# A minibinder against Corynebacterium maltokinase

The starting design was a 65-residue minibinder with three helices, two of which lay against the target, a maltokinase from Corynebacterium. Nothing was tested at the bench: all structures and binding effects here are model predictions.

Target sequence: MTNYEQMLAEARFYGAKSEAIDAVDVIDSRLVGHYRHELLQVTHGGVQDFYQVLTDADGDALHRSQPAGAYARSLAESRLGTVHGSFPYPADAPVRAFEGEQSNTSLIVEADPPVMLKAFRKLEAGLNPDVELLSRIGDCPHVAGVYGWVTQEIGRETYTLAMAQQFIEGGRDGWELALSYARTGGSFAEEARMLGEATRAVHVALAAEFGVEEQHAEIRAGELDRHLEQLAARNPDVEKHANQAHDLYASLAGEMTTVHRVHGDLHLGQVLRTDDRYLLIDFEGEPARSLADRQLPDSPLRDVAGVLRSLDYAAHFHADSPDPQKWVAEASEAFLAGYGIRRTPLLDAYVLDKALYEVVYEADNRPDWVGIPLSAVTRLLS

Starting binder: GIITRAEFEELYDLIEAMADPDLSPEDREEAKREALEMLDEFAGDPHGVMMAQRPLFRVEAYQLR

Co-folded model of the target and the binder:
């Protein structure tokens, strides 16, 4: 008998560790080799969440290579859920598993070409946005194309269990790459320009595939203003700047803006640099937003602002980085040039919104870093 | 507890070491073990751990292969 409460308390993928578990119900259970594939309904704090696990006598097993191989085999053999597209690898291909992930479990199937297999641990009703967006823009050279995915019905709802996609060989993490440049003071301008071009190309592909809408900018401003009120209630430095922030958001009235599908959670940690290009990855959007909200059109400037904010953090992350203000100014201008826009009040509003959130986050979690986003707020409002 | 700037810098030095070609395979594996131990020690700070966890996975999956 698996002690599910203990297993979840120890699992990196289980995010509600601060709340007591009221119940764990096994919704589905079947054999996968010597392991059990299970769907769990977890009740905590009046909320019910669904999780995918692969278990043995010792608990969750999907992070180990042999159980991961059994999981990958059952997908290739169409033994789990309903298959869409394909899982294009030999059933006996070796599989690399990893211990360090929290949200999803990523597996590398050692086929030719190799395949990235993403198992979604916390399940949400509906088509996962990573699958939805990437399966439709696979011709874009700045994303990893989707080969297939698998779904399963629970009651009247459909859940995405896993996705197979192109494994981007030789990719280097964009956040770590930017840190390496900033730490030595080396110019990141050419890299940032390339990232801007990649981001533009992805936005063009999403706009072409899913369409565009024109909206009154005050709709966007209203969302930012509501977020401002929440943040100001939590933090006195945000409260100090609240009237100026509101004035910026109010100044957007009368403007029109274009919205379309976007990445939704873009920053340097969501990009890979290969020998010749940048690719954007992980299109699930912000975890705190509902799936329905993440499937709505949004301003592409939200993604642009995310990159700009992460460049500022990279510049200041190491205490000994030379001349961080010059580094970030040059990288930011190059990124915007590659993307093909200039600074505007609307872009400034999205950057300010993220910086205000960062002030609250750093004050709560890393007080010696609050100066980074607070300086950005001050510059934007001066 | 709360992840400090010094703790983030230490974790990132370990992540760099696990991918450093000038270190022995044994030293690189030790750096990985230490990085994972730090992530487990900060399990009560999910925001900080989430921000640090992606670089570790990316180095292991993309750069060490």
């Amino acid at each position: 008998m698996t002690n599910y409460e203990q297993m979840l308390a120890e699992a990196r993928f289980y995010g509600a560790k601060s709340e007591a578990i009221d119940a764990v119900d096994v919704i589905d259970s079947r054999l996968v080799g010597h392991y059990r594939h299970e769907l769990l309904q977890v009740t905590h704090g009046g909320v019910q969440d669904f999780y995918q696990v692969l278990t043995d006598a010792d608990g969750d097993a999907l992070h180990r290579s042999q159980p991961a191989g059994a999981y990958a085999r059952s997908l290739a053999e169409s033994r789990l859920g309903t298959v869409h597209g394909s899982f294009p690898y030999p059933a006996d291909a070796p599989v690399r598993a990893f211990e360090g992930e929290q949200s999803n479990t990523s597996l590398i199937v050692e086929a030719d070409p190799p395949v990235m297999l993403k198992a979604f641990r916390k399940l949400e009703a509906g088509l996962n946005p990573d699958v939805e967006l990437l399966s439709r823009i696979g011709d874009c050279p700045h994303v990893a194309g989707v080969y297939g995915w698998v779904t399963q019905e629970i009651g009247r709802e459909t859940y995405t269990l896993a996705m197979a996609q192109q494994f981007i060989e030789g990719g280097r993490d964009g956040w770590e790459l930017a840190l390496s440049y900033a730490r030595t003071g080396g110019s990141f301008a050419e890299e940032a320009r390339m990232l801007g071009e990649a981001t533009r190309a992805v936005h063009v592909a999403l706009a072409a595939e899913f369409g565009v809408e024109e909206q009154h900018a005050e709709i966007r401003a209203g969302e930012l203003d509501r977020h401002l009120e929440q943040l100001a209630a939590r933090n006195p430095d945000v409260e100090k700047h609240a009237n100026q922030a509101h004035d910026l958001y109010a100044s957007l009235a009368g403007e029109m803006t274009t919205v379309h599908r976007v990445h939704g959670d873009l920053h340097l940690g969501q990009v890979l640099r290969t020998d010749d290009r940048y690719l954007l990855i992980d299109f699930e959007g912000e975890p705190a937003r509902s799936l329905a909200d993440r499937q709505l059109p949004d301003s592409p400037l939200r993604d642009v602002a995310g990159v700009l904010r992460s460049l500022d953090y990279a510049a200041h992350f190491h205490a000994d980085s030379p001349d961080p203000q010059k580094w970030v100014a040059e990288a930011s201008e190059a990124f915007l040039a590659g993307y093909g826009i200039r600074r505007t009040p609307l872009l400034d509003a999205y950057v300010l919104d993220k910086a205000l959130y960062e002030v609250v986050y750093e004050a709560d979690n890393r007080p010696d870093w609050v100066g980074i986003p607070l300086s950005a707020v001050t510059r934007l409002l001066s | 507890g709360i992840i400090t700037r010094a703790e983030f810098e230490e974790l990132y030095d370990l992540i760099e070491a696990m991918a450093d070609p000038d270190l022995s395979p044994e030293d690189r594996e030790e750096a990985k073990r230490e990085a994972l131990e730090m992530l487990d020690e900060f399990a009560g700070d999910p925001h900080g751990v989430m921000m640090a966890q992606r670089p570790l996975f990316r180095v292991e999956a993309y750069q060490l292969r």

On the binder's first helix, Arg5, Phe8 and Tyr12 met a largely aromatic target patch formed by Trp175, Leu179, Phe317 and Trp369. On the third, Phe57 lay against the target's Phe98, Tyr62 nestled among Phe167, Ile168 and Leu272, and Arg54, Arg58 and Arg65 paired with acidic target residues.

Each variant was compared with the incumbent, the best design up to that point. Arg12 and all residues numbered above 65 belong to the target; the rest are the binder's.

## R5F/D40W

Arg5 rested on the target's Trp369, and Asp40 formed a salt bridge with the target's Arg12. Predicted binding was greatly reduced, and the variant could not be placed reliably. Exchanging two charged residues for aromatics probably sacrificed useful polar interactions, though either mutation could have been responsible.

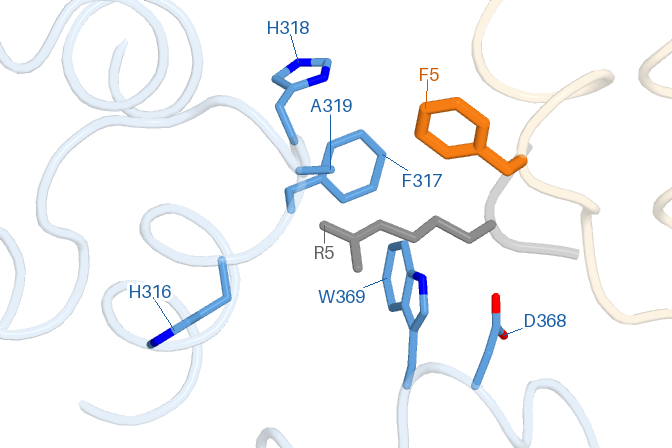
R5F, overlaid on the earlier design's pose near Phe317, Asp368 and Trp369, with the old side chain gray, the new one orange and target residues blue. Only one of the repeated predictions is pictured each time, with dashes for its possible hydrogen bonds; the description keeps to bonds found in a majority of the models.

## F8M/I15G/E60I

Phe8 packed against Phe317 and Arg366, Glu60 leaned on Phe98, and Ile15 had no lasting target contact. This variant was a much poorer predicted binder, with no dependable pose. Glycine may have destabilized the first helix, but the two interface mutations could also have contributed.

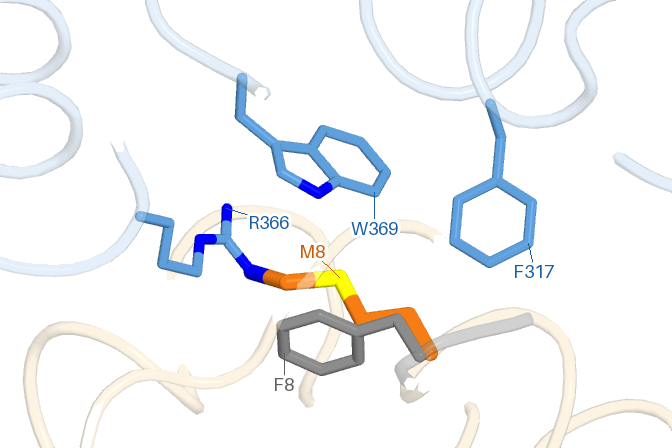
F8M with the target's Phe317, Arg366 and Trp369.

## E9N/R65E

Glu9 only grazed target residues 317–319, while Arg65 paired with Glu110 and lay close to the like-charged Arg96. The modelled interaction got weaker, and its geometry became uncertain. Reversing the charge at position 65 presumably turned attraction to Glu110 into repulsion, although E9N was not tested alone.

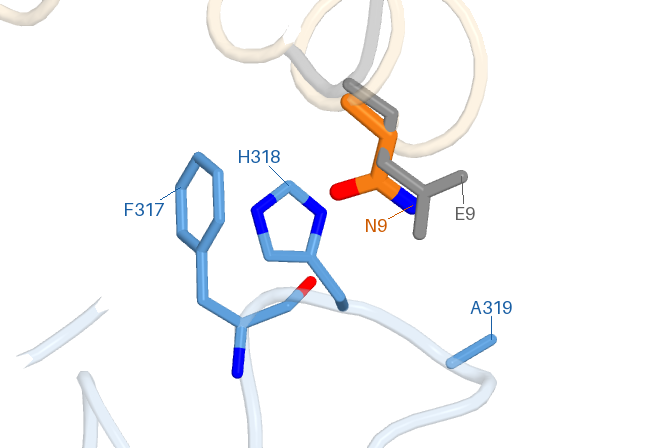
E9N beside the target's Phe317, His318 and Ala319.

## E16G/R54Q

Glu16 made no persistent contact with the target; Arg54 hydrogen-bonded to Gln270 and formed a salt bridge with Asp282. Predicted binding improved, and this variant became the incumbent. Gln54 kept the hydrogen bond without the salt bridge, and Gly16 remained out of contact. A neutral polar side chain apparently sufficed at position 54, but the contacts did not explain the gain.

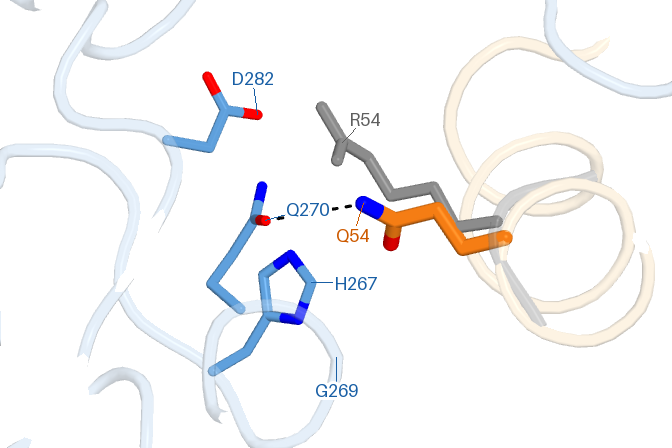
R54Q with the target's His267, Gly269, Gln270 and Asp282.

## I2K/L36R

Ile2 sat against Asn365 and Pro367, and Leu36 brushed the target's Arg12, Glu99 and Gly100. The calculation strongly disfavored the pair and found no convincing pose. Lysine may have been a poor substitute for isoleucine's compact nonpolar surface, though the two effects could not be separated.

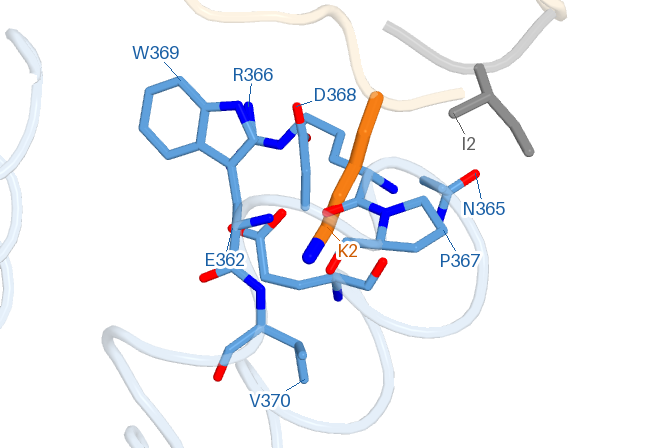
I2K, overlaid on the earlier design's pose near the target's Asn365, Pro367 and Trp369.

## I3T/D40Y/A43Q

Ile3 lightly touched Arg366, Asp40 still paired with the target's Arg12, and Ala43 had no regular partner. Predicted binding was reduced. Neither Thr3 nor Tyr40 held a contact, and Gln43 only skimmed Arg12, although Arg5 gained a hydrogen bond to the Phe317 backbone. The lost salt bridge was a plausible cause, consistent with the earlier variant containing D40W.

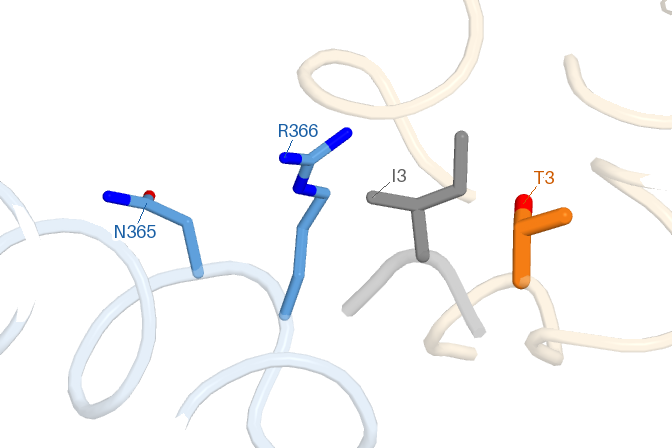
I3T near the target's Asn365 and Arg366.

## M50S/P55T

In the third helix, Met50 had no stable target contact and Pro55 just reached Trp175. The modelled interaction got much stronger, and both mutations were carried forward. Ser50 now lay against Gln102, and Thr55 against Glu176. Elsewhere, Arg5 gained a hydrogen bond to the Asp368 backbone and Arg58 reached Ile281, while Phe8 left Arg366.

Proline cannot donate a backbone hydrogen bond, so replacing it may have regularized the helix. A small hydroxyl side chain may equally have suited the polar surface at Gln102.

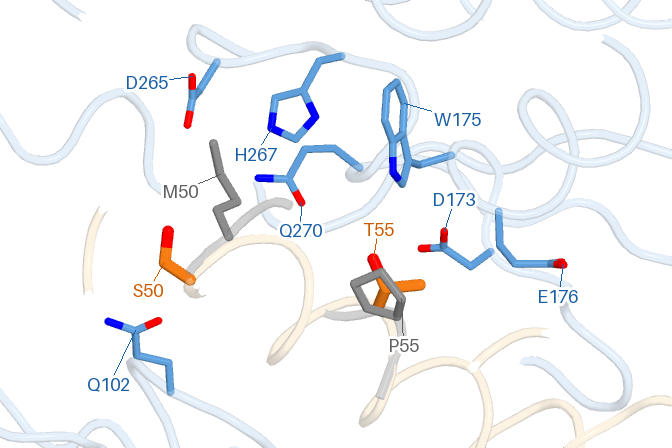
P55T and M50S with target residues including Gln102, Trp175 and Glu176.

## E9Q/R58E

In the new incumbent, Glu9 packed against Phe317 and His318 and hydrogen-bonded to the Ala319 backbone. Arg58 formed salt bridges with Asp173 and Asp282, touched Ile281, and hydrogen-bonded to Gln270 and the Gly269 backbone. Predicted binding was sharply reduced.

Glu58 lost those polar interactions and put a negative charge beside Asp173, the likeliest source of the penalty. Gln9 retained only Phe317, now bonding to its backbone. Arg5 and His47 also lost hydrogen bonds, and new packing by Ile2 and Leu36 did not compensate.

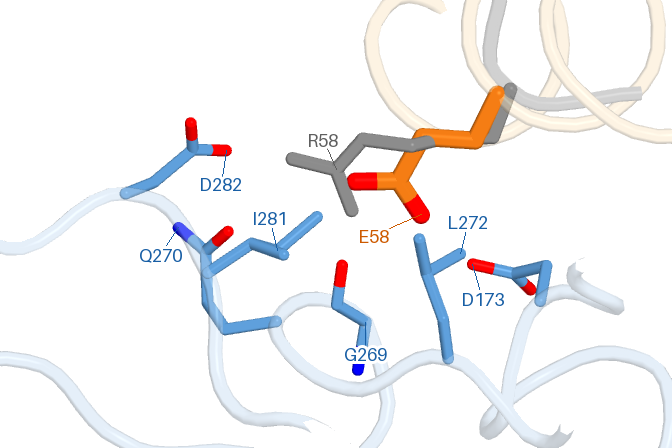
R58E with target residues including Asp173, Gly269, Gln270 and Asp282.

## Y12F/R58N

The binder's Tyr12 lay on Trp175, Leu179 and Phe317, and Arg58 held the polar network around Asp173. Predicted binding was essentially unchanged, so the incumbent stayed. Phe12 kept the same packing. Asn58 hydrogen-bonded to Asp173 and the Gly269 backbone and touched Leu272, while several bonds from Arg5, Glu9 and His47 shifted or disappeared. Unless opposing effects cancelled, the tyrosine hydroxyl was dispensable and a neutral donor could stand in for arginine.

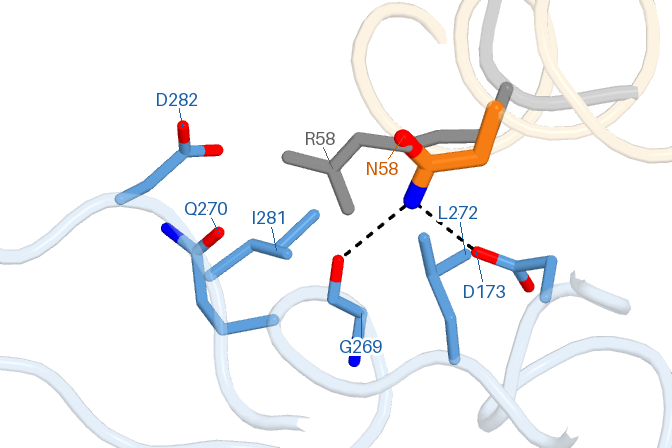
R58N with target residues including Asp173, Gly269 and Leu272.

## R5V/E9L/Y12I

Arg5 bonded to the backbones of His316 and Asp368 while lying against Trp369. Glu9 engaged residues 317–319, and Tyr12 covered Trp175, Leu179 and Phe317. The result was a far poorer predicted binder that lacked a credible pose. These aliphatic replacements offered neither side-chain hydrogen bonds nor an aromatic face, which probably loosened the first helix's hold at several points.

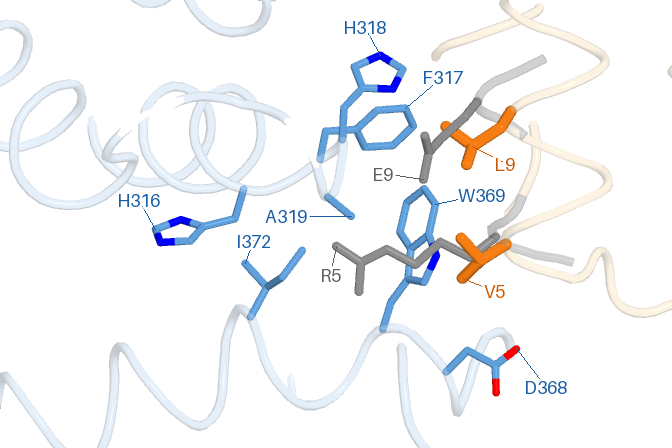
R5V and E9L with target residues including His316, Phe317, Asp368 and Trp369.

## F8T/Y12F/L36R

Phe8 touched Phe317 and Trp369, Tyr12 occupied its hydrophobic patch, and Leu36 now had no consistent target contact. The calculation strongly favored this variant, which became the incumbent.

Thr8 and Phe12 kept their predecessors' partners, and Arg36 stayed clear of the target. Asp13 gained a hydrogen bond to His318, while Arg58 settled against Gly269 and gave up Gln270, Ile281 and Asp282. The smaller residue at position 8 may have let the helix seat better, but no mutation was isolated. L36R's presence here did suggest that I2K had caused their earlier joint loss.

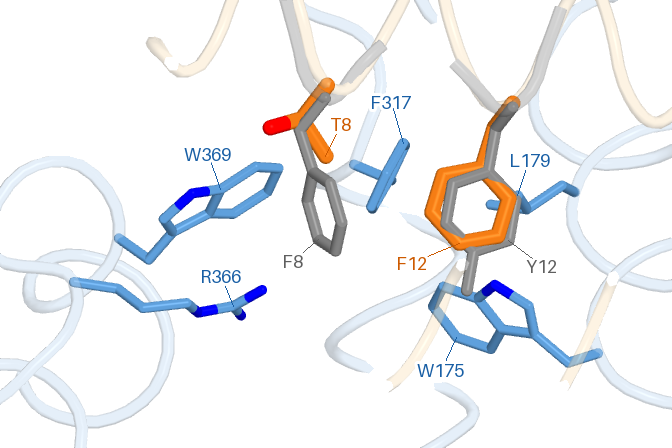
Y12F and F8T with target residues including Trp175, Leu179, Phe317 and Trp369.

## E9V/F57H

Glu9 still engaged residues 317–319, and Phe57 packed against Phe98, Glu101 and Ser106. The modelled interaction was about as strong as before, and neither mutation was kept. Val9 touched only Phe317. His57 lost Ser106 but stayed on Phe98 and added a hydrogen bond to Glu101. Both positions appeared to allow some latitude, though that new bond may have offset a loss at position 9.

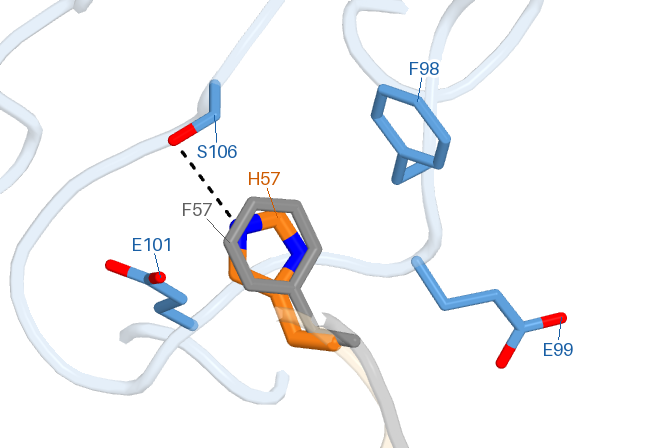
F57H with the target's Phe98, Glu99, Glu101 and Ser106.

## R5E/E9K

Arg5 donated hydrogen bonds to the His316 and Asp368 backbones, and Glu9 accepted one from Ala319. With both charges reversed, predicted binding was much reduced. The new side chains still packed against the target, but those bonds vanished and Glu5 faced the like-charged Asp368. Asp13 also lost its bond to His318, and new contacts along the third helix did not make up the difference. Since valine had been tolerated at position 9, R5E was the likelier cause, though lysine could have carried its own penalty.

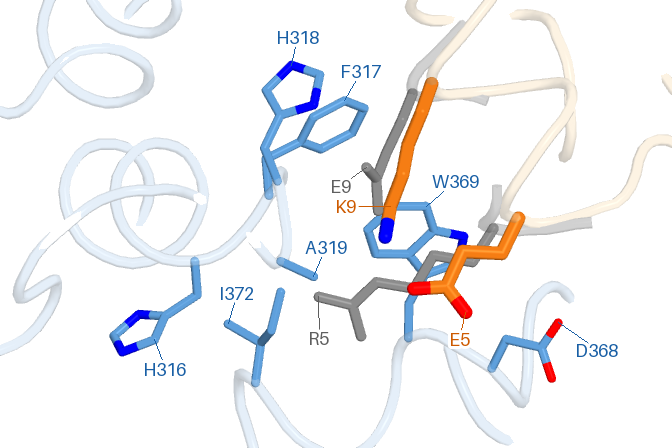
R5E and E9K with target residues including His316, His318, Ala319 and Asp368.

## The final design

The best design combined E16G/R54Q, M50S/P55T and F8T/Y12F/L36R. It was a far better predicted binder than the start, with a confidently modelled interface.

Final binder: GIITRAETEELFDLIGAMADPDLSPEDREEAKREAREMLDEFAGDPHGVSMAQQTLFRVEAYQLR

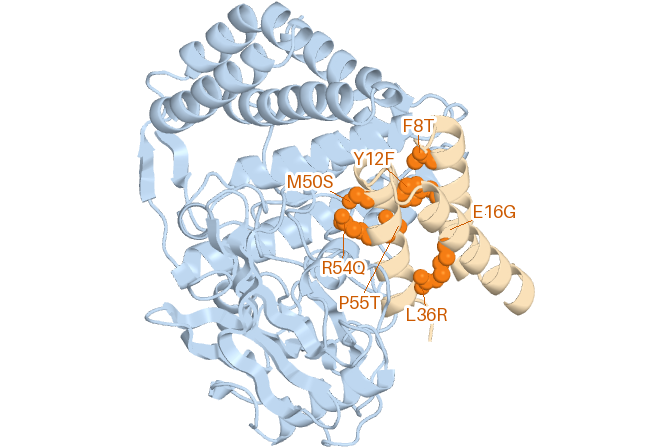
The final complex, with the target pale blue, the binder pale orange and side chains that differ from the start as orange spheres.

## What this target wants from a binder

Because mutations always came in groups, these preferences are inferences. On the first helix, the predictions favor arginine at position 5, bonding to backbone carbonyls beside Trp369, and an aromatic ring at 12 against Trp175, Leu179 and Phe317. Threonine suffices at 8, and Asp13 supplies polar contacts with the target's Arg183 and His318.

On the third helix, they favor a ring at 57 against Phe98, a positive or neutral hydrogen-bond donor at 58 facing Asp173, and neutral polar residues at 50, 54 and 55. His47, against Tyr361 and Asn365, and Tyr62, against Phe167, Ile168 and Leu272, also carry the modelled interface but were never varied.

The calculations argue against acidic residues at 5, 58 or 65, each of which faces a target carboxylate. They also disfavored variants with aromatics in place of Asp40, lysine in place of Ile2, or aliphatic residues at 5, 9 and 12 together.